Antibody mutations at the surface of a YlxR domain protein

A helical arginine, met by both a glutamate and a tyrosine of the starting antibody Fv, marks this site on a YlxR domain-containing protein from Campylobacterota. All structures and binding effects described here are predictions, and none has been measured.

Target sequence: MKKNEPIRMCISCRTRKPQKSLIRLQHNNSTIVPFKGIGRSFYVCRECSLIEKKLRGLVKRFSLNDEAKEQLIQYLEGVR

Starting design: VH: EVQLVESGGGLVKPGGSLRLSCAASGFTFDKYAMHWVRQAPGKGLEWVSSISVILDETYYADSVKGRFTISRDNSGNSLFLQMNSLRVEDTAVYYCARIGYVVDSSGKTKQVWNWGQGTLVTVSS VL: QSVLTQTPSASGTPGQRVTISCSGSRSDLSDEYLYWFQQFPGAAPQLLIYRNNLQGSGVPARFSGSKSDTSASLAISGLRSEDEAHYYCAAHDVKKNNWVFGGGTKVTVL

Folding the sequences together gives this model.
């Protein structure tokens, strides 16, 4: 019996993976937060969440200030 | 107030098994990865194992792979380490730990690690 | 063996600056975050420095960290008697999601 599992793409490396294996995030008011259930979301794989270069790419892409960057990194370090 | 309390340590012969527990309170347990770190008497720190929030993926030091299993019960706010095929070199105080953060009075986010007091495992003939 | 090597001891008098080193291969440090922990006898470790040079929660500014591709340093300025402890560097391997600790440095305040 086949499972109907959504496949999503990591925004950083563009690798496709099952949605459940990805960290689901949301851009909100110049911050990145865990997905809150409504609105546009995006995904980062676990490997990219560990890589400083990929994190800097997210900071630049979403124009995060230093505190928003720090909050994102702390969330990612806390889940992985 | 974050608290972590380890239990289940004791004396065991080589080849034996123990199961360690870590009771957690003061934070949303299922939103944090959890870690085991050990310290042999008079020696330095050694990371043992982690369990992530992402699909509960597990990670192990090479020295314990295949013998130790980390797991968690999110409804019971508990972390576990099943230790099988124990060896004398597994003798250590075992700590559970969480990597968290606080926002200080100036609004800046700072990392904090929360640790339990440790539980002693002694593997001896 | 640990891939992070620390000098085993360091000492100073109150008010002095003490520096502790931590070294490894280029691949171990250039792609990894560096952390420092303080441990008093009979107690669990406490975070001092995270991601190379950031002070952890409640850590005084007199503790500072730096990192290059193959080495890291912890500096304690204005040494106080309460700084007598063991200090451990640690690295987080970004690919394996593994942690490694150095062997530790005992700091003695004379």
């Amino acid at each position: 019996m086949k499972k109907n599992e959504p496949i999503r793409m990591c925004i950083s490396c563009r690798t496709r993976k099952p949605q459940k294996s990805l960290i689901r995030l949301q851009h909100n008011n110049s911050t990145i937060v865990p997905f809150k259930g409504i609105g546009r979301s995006f995904y980062v794989c676990r490997e990219c969440s560990l890589i400083e270069k990929k994190l800097r790419g997210l900071v630049k892409r979403f124009s995060l200030n230093d505190e928003a960057k720090e909050q994102l990194i702390q969330y990612l370090e806390g889940v992985r | 107030e974050v608290q972590l309390v380890e239990s289940g340590g004791g004396l065991v012969k080589p080849g034996g098994s123990l199961r360690l527990s870590c009771a957690a309170s003061g934070f949303t347990f299922d939103k944090y990865a959890m870690h085991w770190v050990r310290q042999a008497p008079g020696k330095g720190l050694e990371w043992v194992s982690s369990i992530s929030v992402i699909l509960d993926e597990t990670y192990y030091a090479d020295s314990v792979k295949g013998r130790f299993t980390i797991s968690r019960d999110n409804s019971g706010n508990s972390l576990f380490l099943q230790m099988n095929s124990l060896r004398v070199e597994d003798t250590a105080v075992y700590y559970c730990a969480r990597i968290g953060y606080v926002v200080d009075s100036s609004g800046k986010t700072k990392q904090v690690w929360n640790w339990g007091q440790g539980t002693l495992v002694t593997v001896s003939s | 063996q640990s891939v992070l090597t620390q000098t085993p001891s360091a000492s100073g008098t109150p008010g002095q600056r003490v520096t502790i080193s931590c070294s490894g291969s280029r691949s171990d440090l250039s792609d990894e975050y560096l952390y420092w922990f303080q441990q008093f006898p009979g107690a669990a470790p406490q975070l001092l420095i995270y991601r190379n040079n950031l002070q952890g929660s409640g850590v005084p500014a007199r503790f500072s960290g730096s990192k290059s591709d193959t080495s890291a340093s912890l500096a304690i300025s204005g040494l106080r008697s309460e700084d007598e402890a063991h200090y451990y560097c640690a690295a987080h391997d970004v690919k394996k999601n593994n942690w490694v600790f150095g062997g530790g440095t005992k700091v003695t305040v004379l």

HC and LC denote the antibody's heavy and light chains, and residues without a chain label belong to the target. Numbering is sequential along each chain.

At the start, that arginine, R46, meets HC E57 and HC Y59. HC A33 and HC V53 make backbone hydrogen bonds with G78 and V79 near the target's C terminus, while CDR-H3 and the LC face E70, I73, Q74 and E77 on the last helix.

1. LC Y50→L + LC R51→S scores far below the starting design. Leucine cannot make the framework tyrosine's hydrogen bond to E70. In CDR-L2, serine gives up the arginine's salt bridges to E70 and E77 and only grazes I73. CDR-H3 also loses hydrogen bonds to E67 and Q74. Stripping polar partners from this acidic helix is the likely cost, though the two mutations cannot be separated.

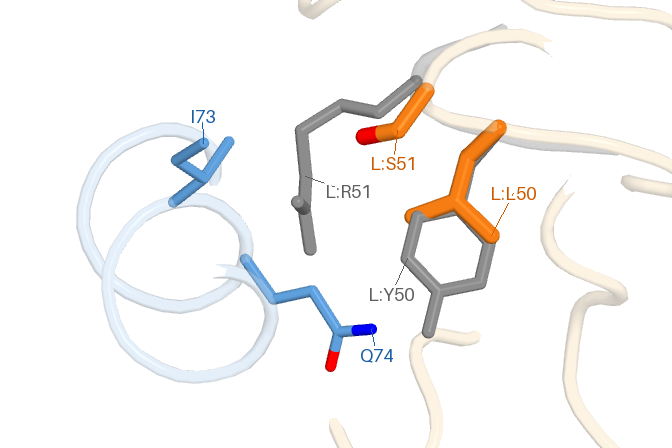
LC Y50→L + LC R51→S near I73 and Q74, with the old binder laid onto the new pose, old side chains gray, new ones orange and target residues blue. These views use one predicted model apiece and draw its polar contacts as dashes; only those that persist from model to model count as bonds in the text.

2. HC S52→D + HC Y101→P is predicted to bind more tightly than the start, and both mutations are carried forward. The CDR-H2 serine lay against R80, whereas aspartate forms a salt bridge with R46. In CDR-H3, proline rests on Q74 as tyrosine did. The added charge pair is a plausible cause, but proline may contribute by stiffening its loop.

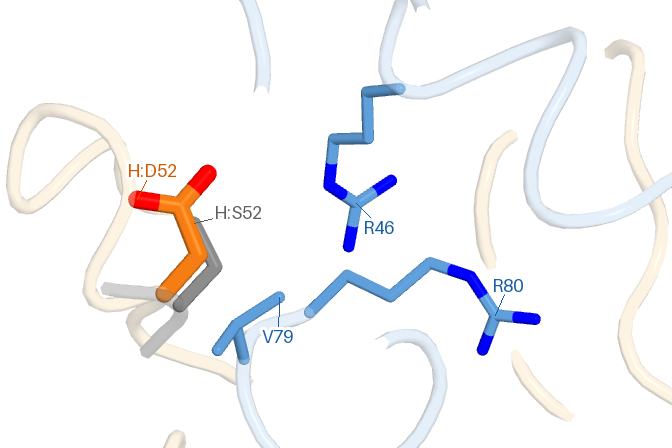
HC S52→D with R46, V79 and R80.

3. With HC Y32→L + LC R51→K, the modelled interaction gets much weaker than in mutant 2, the best design so far. Leucine preserves the CDR-H1 contact with G78. Lysine keeps the positive charge and the packing against I73, yet bridges to neither E70 nor E77, suggesting that charge alone cannot replace arginine's broad guanidinium group. Losing the HC tyrosine may also matter.

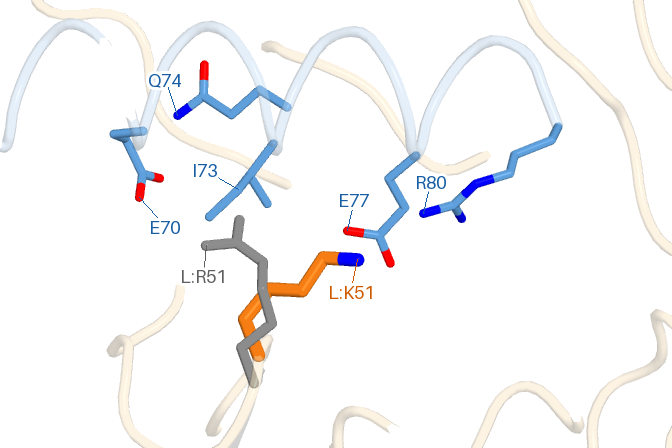
LC R51→K with E70, I73, Q74, E77 and R80.

4. LC D31→N + LC N97→S scores about level with mutant 2 and is not kept. In CDR-L1, asparagine retains the contact with I51 and the backbone hydrogen bond to E52, neither of which needs a charge. In CDR-L3, serine turns a glancing contact with R46 into a hydrogen bond, with no evident net benefit.

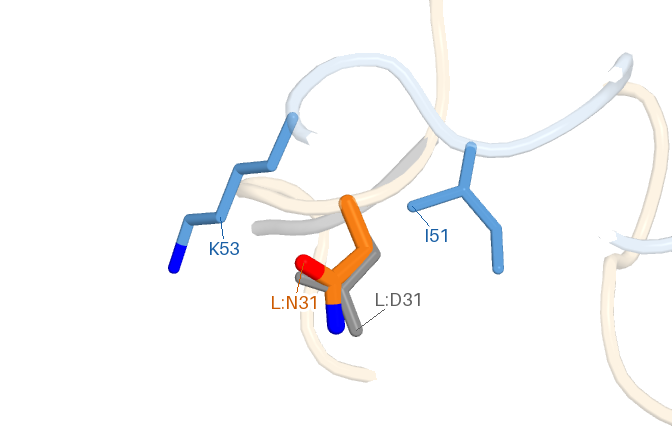
LC D31→N beside I51 and K53.

5. HC A33→V + LC Y35→A is a far poorer predicted binder than mutant 2. Valine keeps the CDR-H1 backbone bond to G78 and still lies against V79 and R80. Alanine in CDR-L1 removes the tyrosine's hydrogen bond to E77, and LC D31 and LC K67 lose their bonds to E52. The missing tyrosine, extra bulk against the target's tail, or both could be responsible.

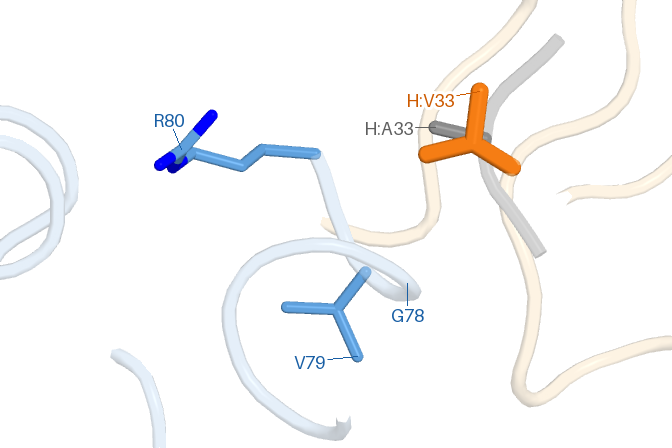
HC A33→V with G78, V79 and R80.

6. HC A33→V + LC N97→H is predicted to bind much more weakly than mutant 2. Histidine settles against R46, which asparagine only brushed. Valine again holds G78, but HC V53 loses its backbone bond to V79. This second large drop with valine suggests that a branched side chain fits poorly here, although it is never tested alone.

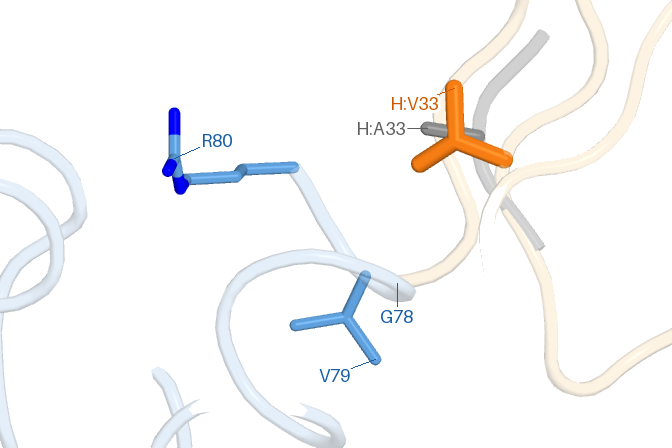
HC A33→V in this mutant, beside G78, V79 and R80.

7. HC I54→Y + HC G100→V leaves predicted binding about unchanged, so mutant 2 stays. The CDR-H2 isoleucine covered S21, I23 and R46; tyrosine covers L22, I23 and V79, and hydrogen-bonds to Y75 and, through its backbone, to R46. The CDR-H3 valine finds no lasting contact. HC Y59 lets go of R46 and LC D31 loses its bond to E52, which may offset the gains.

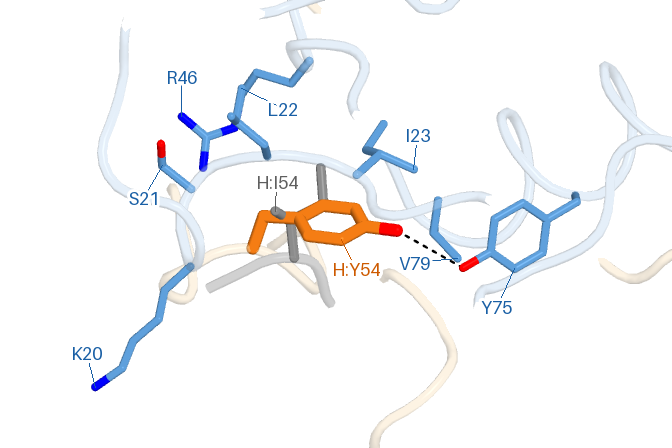
HC I54→Y among S21, L22, I23, R46, Y75 and V79.

8. HC G100→Y + LC E32→Q scores below mutant 2. Before and after, these positions only skim the target, at Q74 and E52 respectively, and LC Y33 gains a contact with L55. The contacts do not explain the decline.

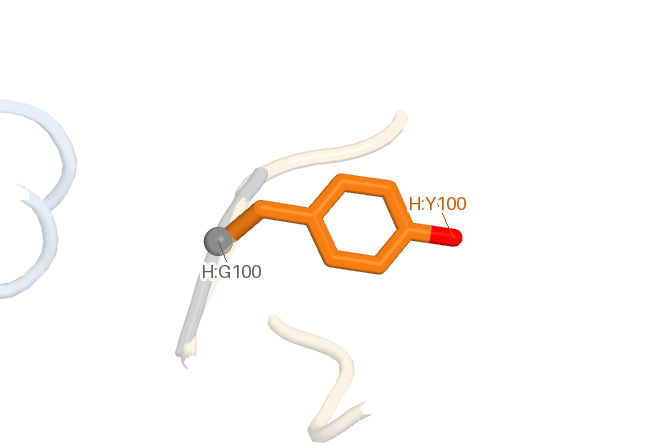
HC G100→Y, with no target residue close enough to draw.

9. For HC P101→G + LC Y50→N, the modelled interaction is about as strong as in mutant 2, which is retained. Glycine gives up proline's contact with Q74, and asparagine loses the hydrogen bond to E70. New packing of HC I99 on E77 and HC T109 on Q74 may compensate. Neither replaced side chain appears essential, which points toward the arginine as the larger loss in mutant 1.

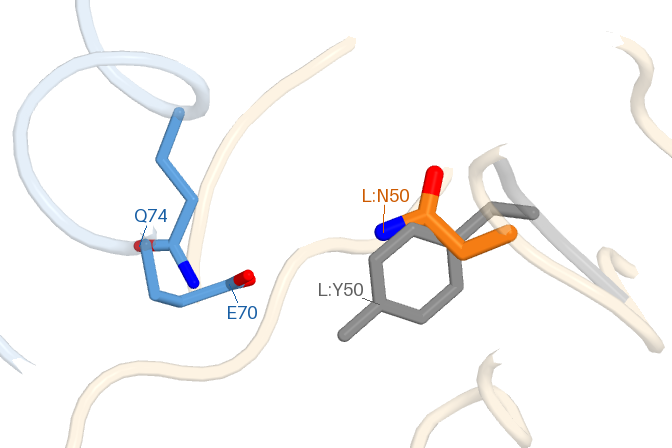
LC Y50→N near E70 and Q74.

10. HC I54→N + LC R51→Y scores far below mutant 2. The small, polar asparagine abandons isoleucine's packing on S21, I23 and R46. Its neighbours loosen too: HC V53 loses its backbone bond to V79, and HC L55 leaves K20 and S21. Tyrosine lies against E52, K69 and I73 without arginine's salt bridges. Either mutation could account for the drop.

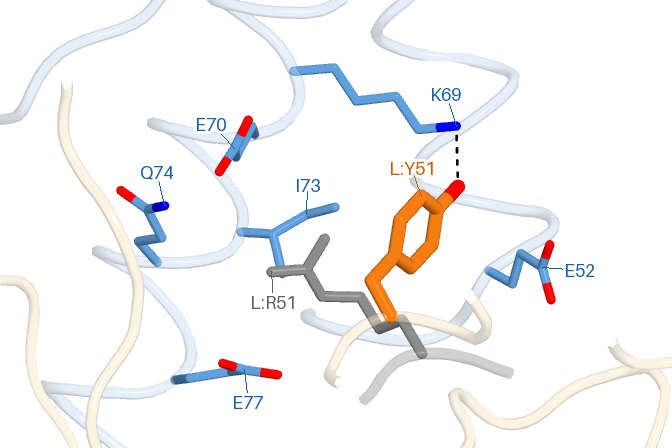
LC R51→Y with E52, K69, E70, I73 and E77.

11. HC K31→F + LC R51→Y is predicted to bind about as tightly as mutant 2 and is not adopted. Phenylalanine in CDR-H1, like lysine, hardly reaches G78 and V79. Tyrosine forfeits the salt bridges but rests on L55 and I73, while HC T109 and HC Q111 gain hydrogen bonds to Q74. Other contacts can apparently make up for the arginine, which casts suspicion on HC I54→N in mutant 10.

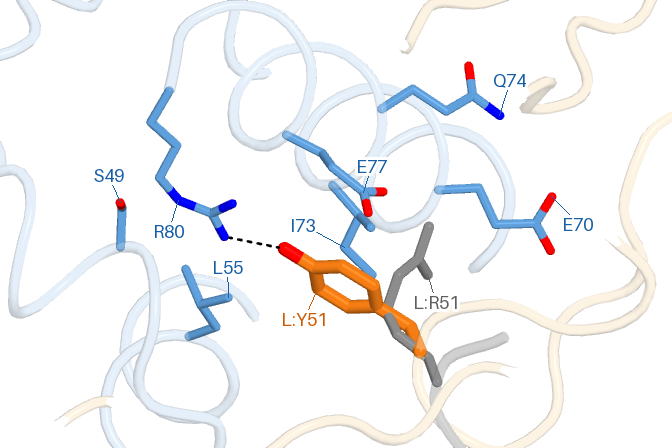
LC R51→Y with L55, E70, I73, Q74 and E77.

12. HC Q111→N + LC D31→N is a poorer predicted binder than mutant 2. The CDR-H3 amide still touches Q74 and hydrogen-bonds to E77, and the LC contacts with I51 and E52 persist. Since mutant 4 tolerates LC D31→N, the shorter HC side chain is the likelier cause, though the contacts show no reason.

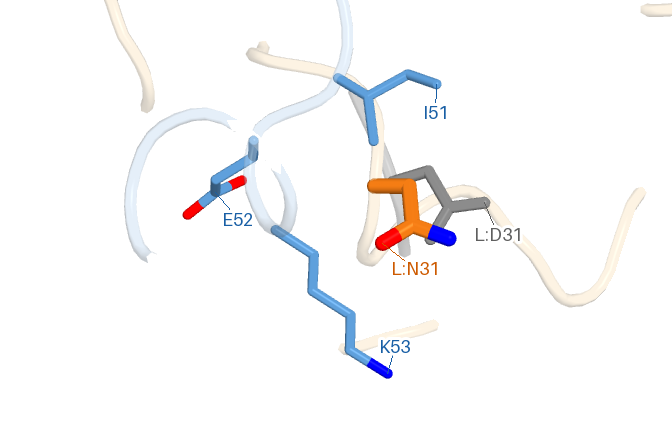
LC D31→N with I51, E52 and K53.

13. HC K31→Y + HC G100→T scores on a par with mutant 2, which remains the best design so far. Tyrosine stays at the fringe of G78 and V79, and threonine loses glycine's faint contact with Q74. Elsewhere, gains by HC I54 and HC T109 may balance the loss of HC Y59's hold on R46 and LC D31's bond to E52.

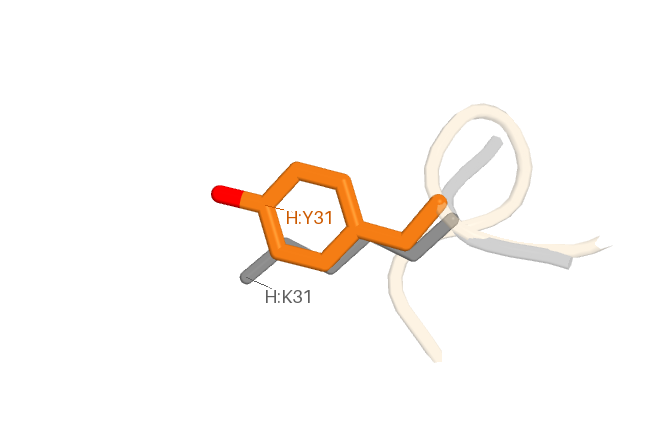
HC K31→Y, with no target residue near enough to show.

14. With HC V53→I + LC N52→S, the modelled interaction gets weaker than in mutant 2. Isoleucine keeps valine's backbone bond and packing with V79, and the CDR-L2 serine loses only a marginal contact with E52. These small differences leave the result unexplained.

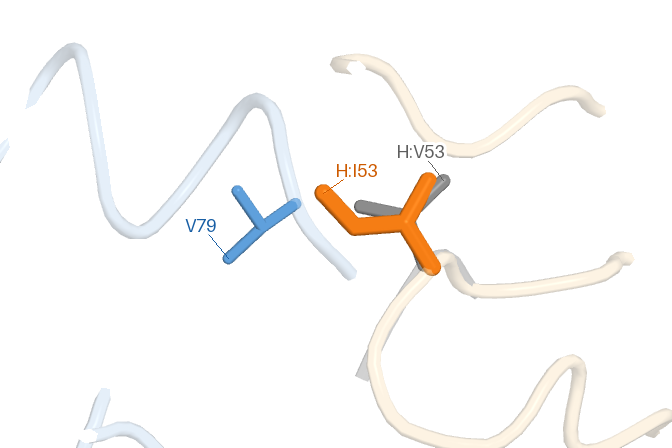
HC V53→I beside V79.

15. HC L55→N + LC E32→V is a better predicted binder than mutant 2 and becomes the best design so far. The CDR-H2 leucine lay against K20 and S21; asparagine keeps the K20 contact and adds a hydrogen bond to R46. The CDR-L1 valine only skirts L50 and E52, but removes a negative charge near that glutamate. Another partner for R46, less repulsion, or both may explain the gain.

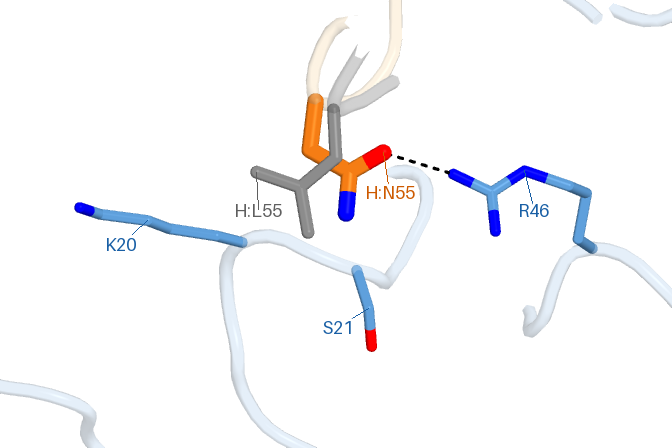
HC L55→N with K20, S21 and R46.

16. LC D31→L + LC N97→E scores about the same as mutant 15 and is not kept. Leucine preserves the backbone bond to E52. Where asparagine simply lay against R46, glutamate adds a salt bridge and a backbone hydrogen bond. It also sits close to E47, whose like charge may cancel the benefit.

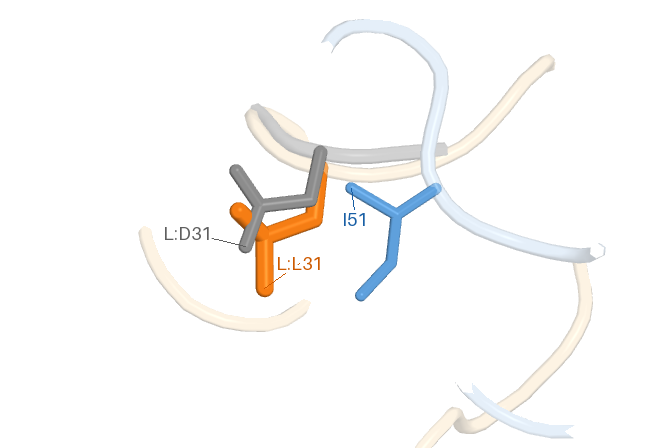
LC D31→L beside I51.

17. HC Y59→W + LC D31→V makes little difference to predicted binding, and mutant 15 stays. Tryptophan in CDR-H2 still rests on R46 but lacks tyrosine's hydrogen bond. Valine keeps the backbone bond to E52 and adds a nonpolar contact with I51, possibly an even trade.

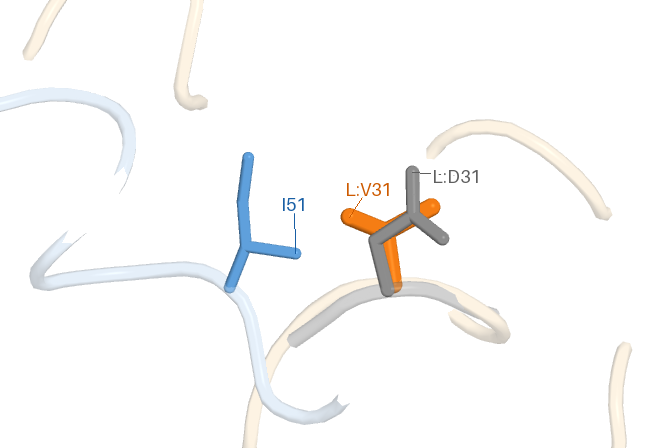
LC D31→V beside I51.

The best design overall is mutant 15, which carries HC S52→D + HC L55→N + HC Y101→P + LC E32→V. It scores far above the start, and its interface is predicted with confidence.

Final design: VH: EVQLVESGGGLVKPGGSLRLSCAASGFTFDKYAMHWVRQAPGKGLEWVSSIDVINDETYYADSVKGRFTISRDNSGNSLFLQMNSLRVEDTAVYYCARIGPVVDSSGKTKQVWNWGQGTLVTVSS VL: QSVLTQTPSASGTPGQRVTISCSGSRSDLSDVYLYWFQQFPGAAPQLLIYRNNLQGSGVPARFSGSKSDTSASLAISGLRSEDEAHYYCAAHDVKKNNWVFGGGTKVTVL

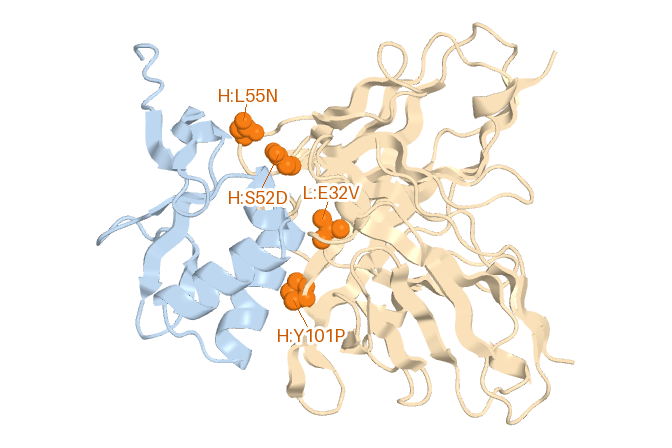
The final complex, with the target pale blue, the binder pale orange and side chains that differ from the start as orange spheres.

The predictions favor acidic and polar partners around R46, supplied by HC D52, HC N55 and HC Y59. Both improvements add such a partner, though each comes with a second mutation. Beside them, HC position 54 appears to need a large, mostly nonpolar side chain against I23, such as isoleucine or tyrosine. The target's tail is held by backbone bonds from HC A33 and HC V53, and every mutant that enlarges either scores lower.

On the acidic helix, the predictions favor LC R51 spanning E70 and E77, with LC Y35 and HC Q111 hydrogen-bonding to E77. Tyrosine can stand in for that arginine in one setting, but serine and lysine are best avoided, as is shortening the other partners of E77. Acidic side chains near E47 or E52 deserve caution. HC position 31, at the rim, and LC position 31, which bonds through its backbone, accept varied side chains with little predicted gain or loss.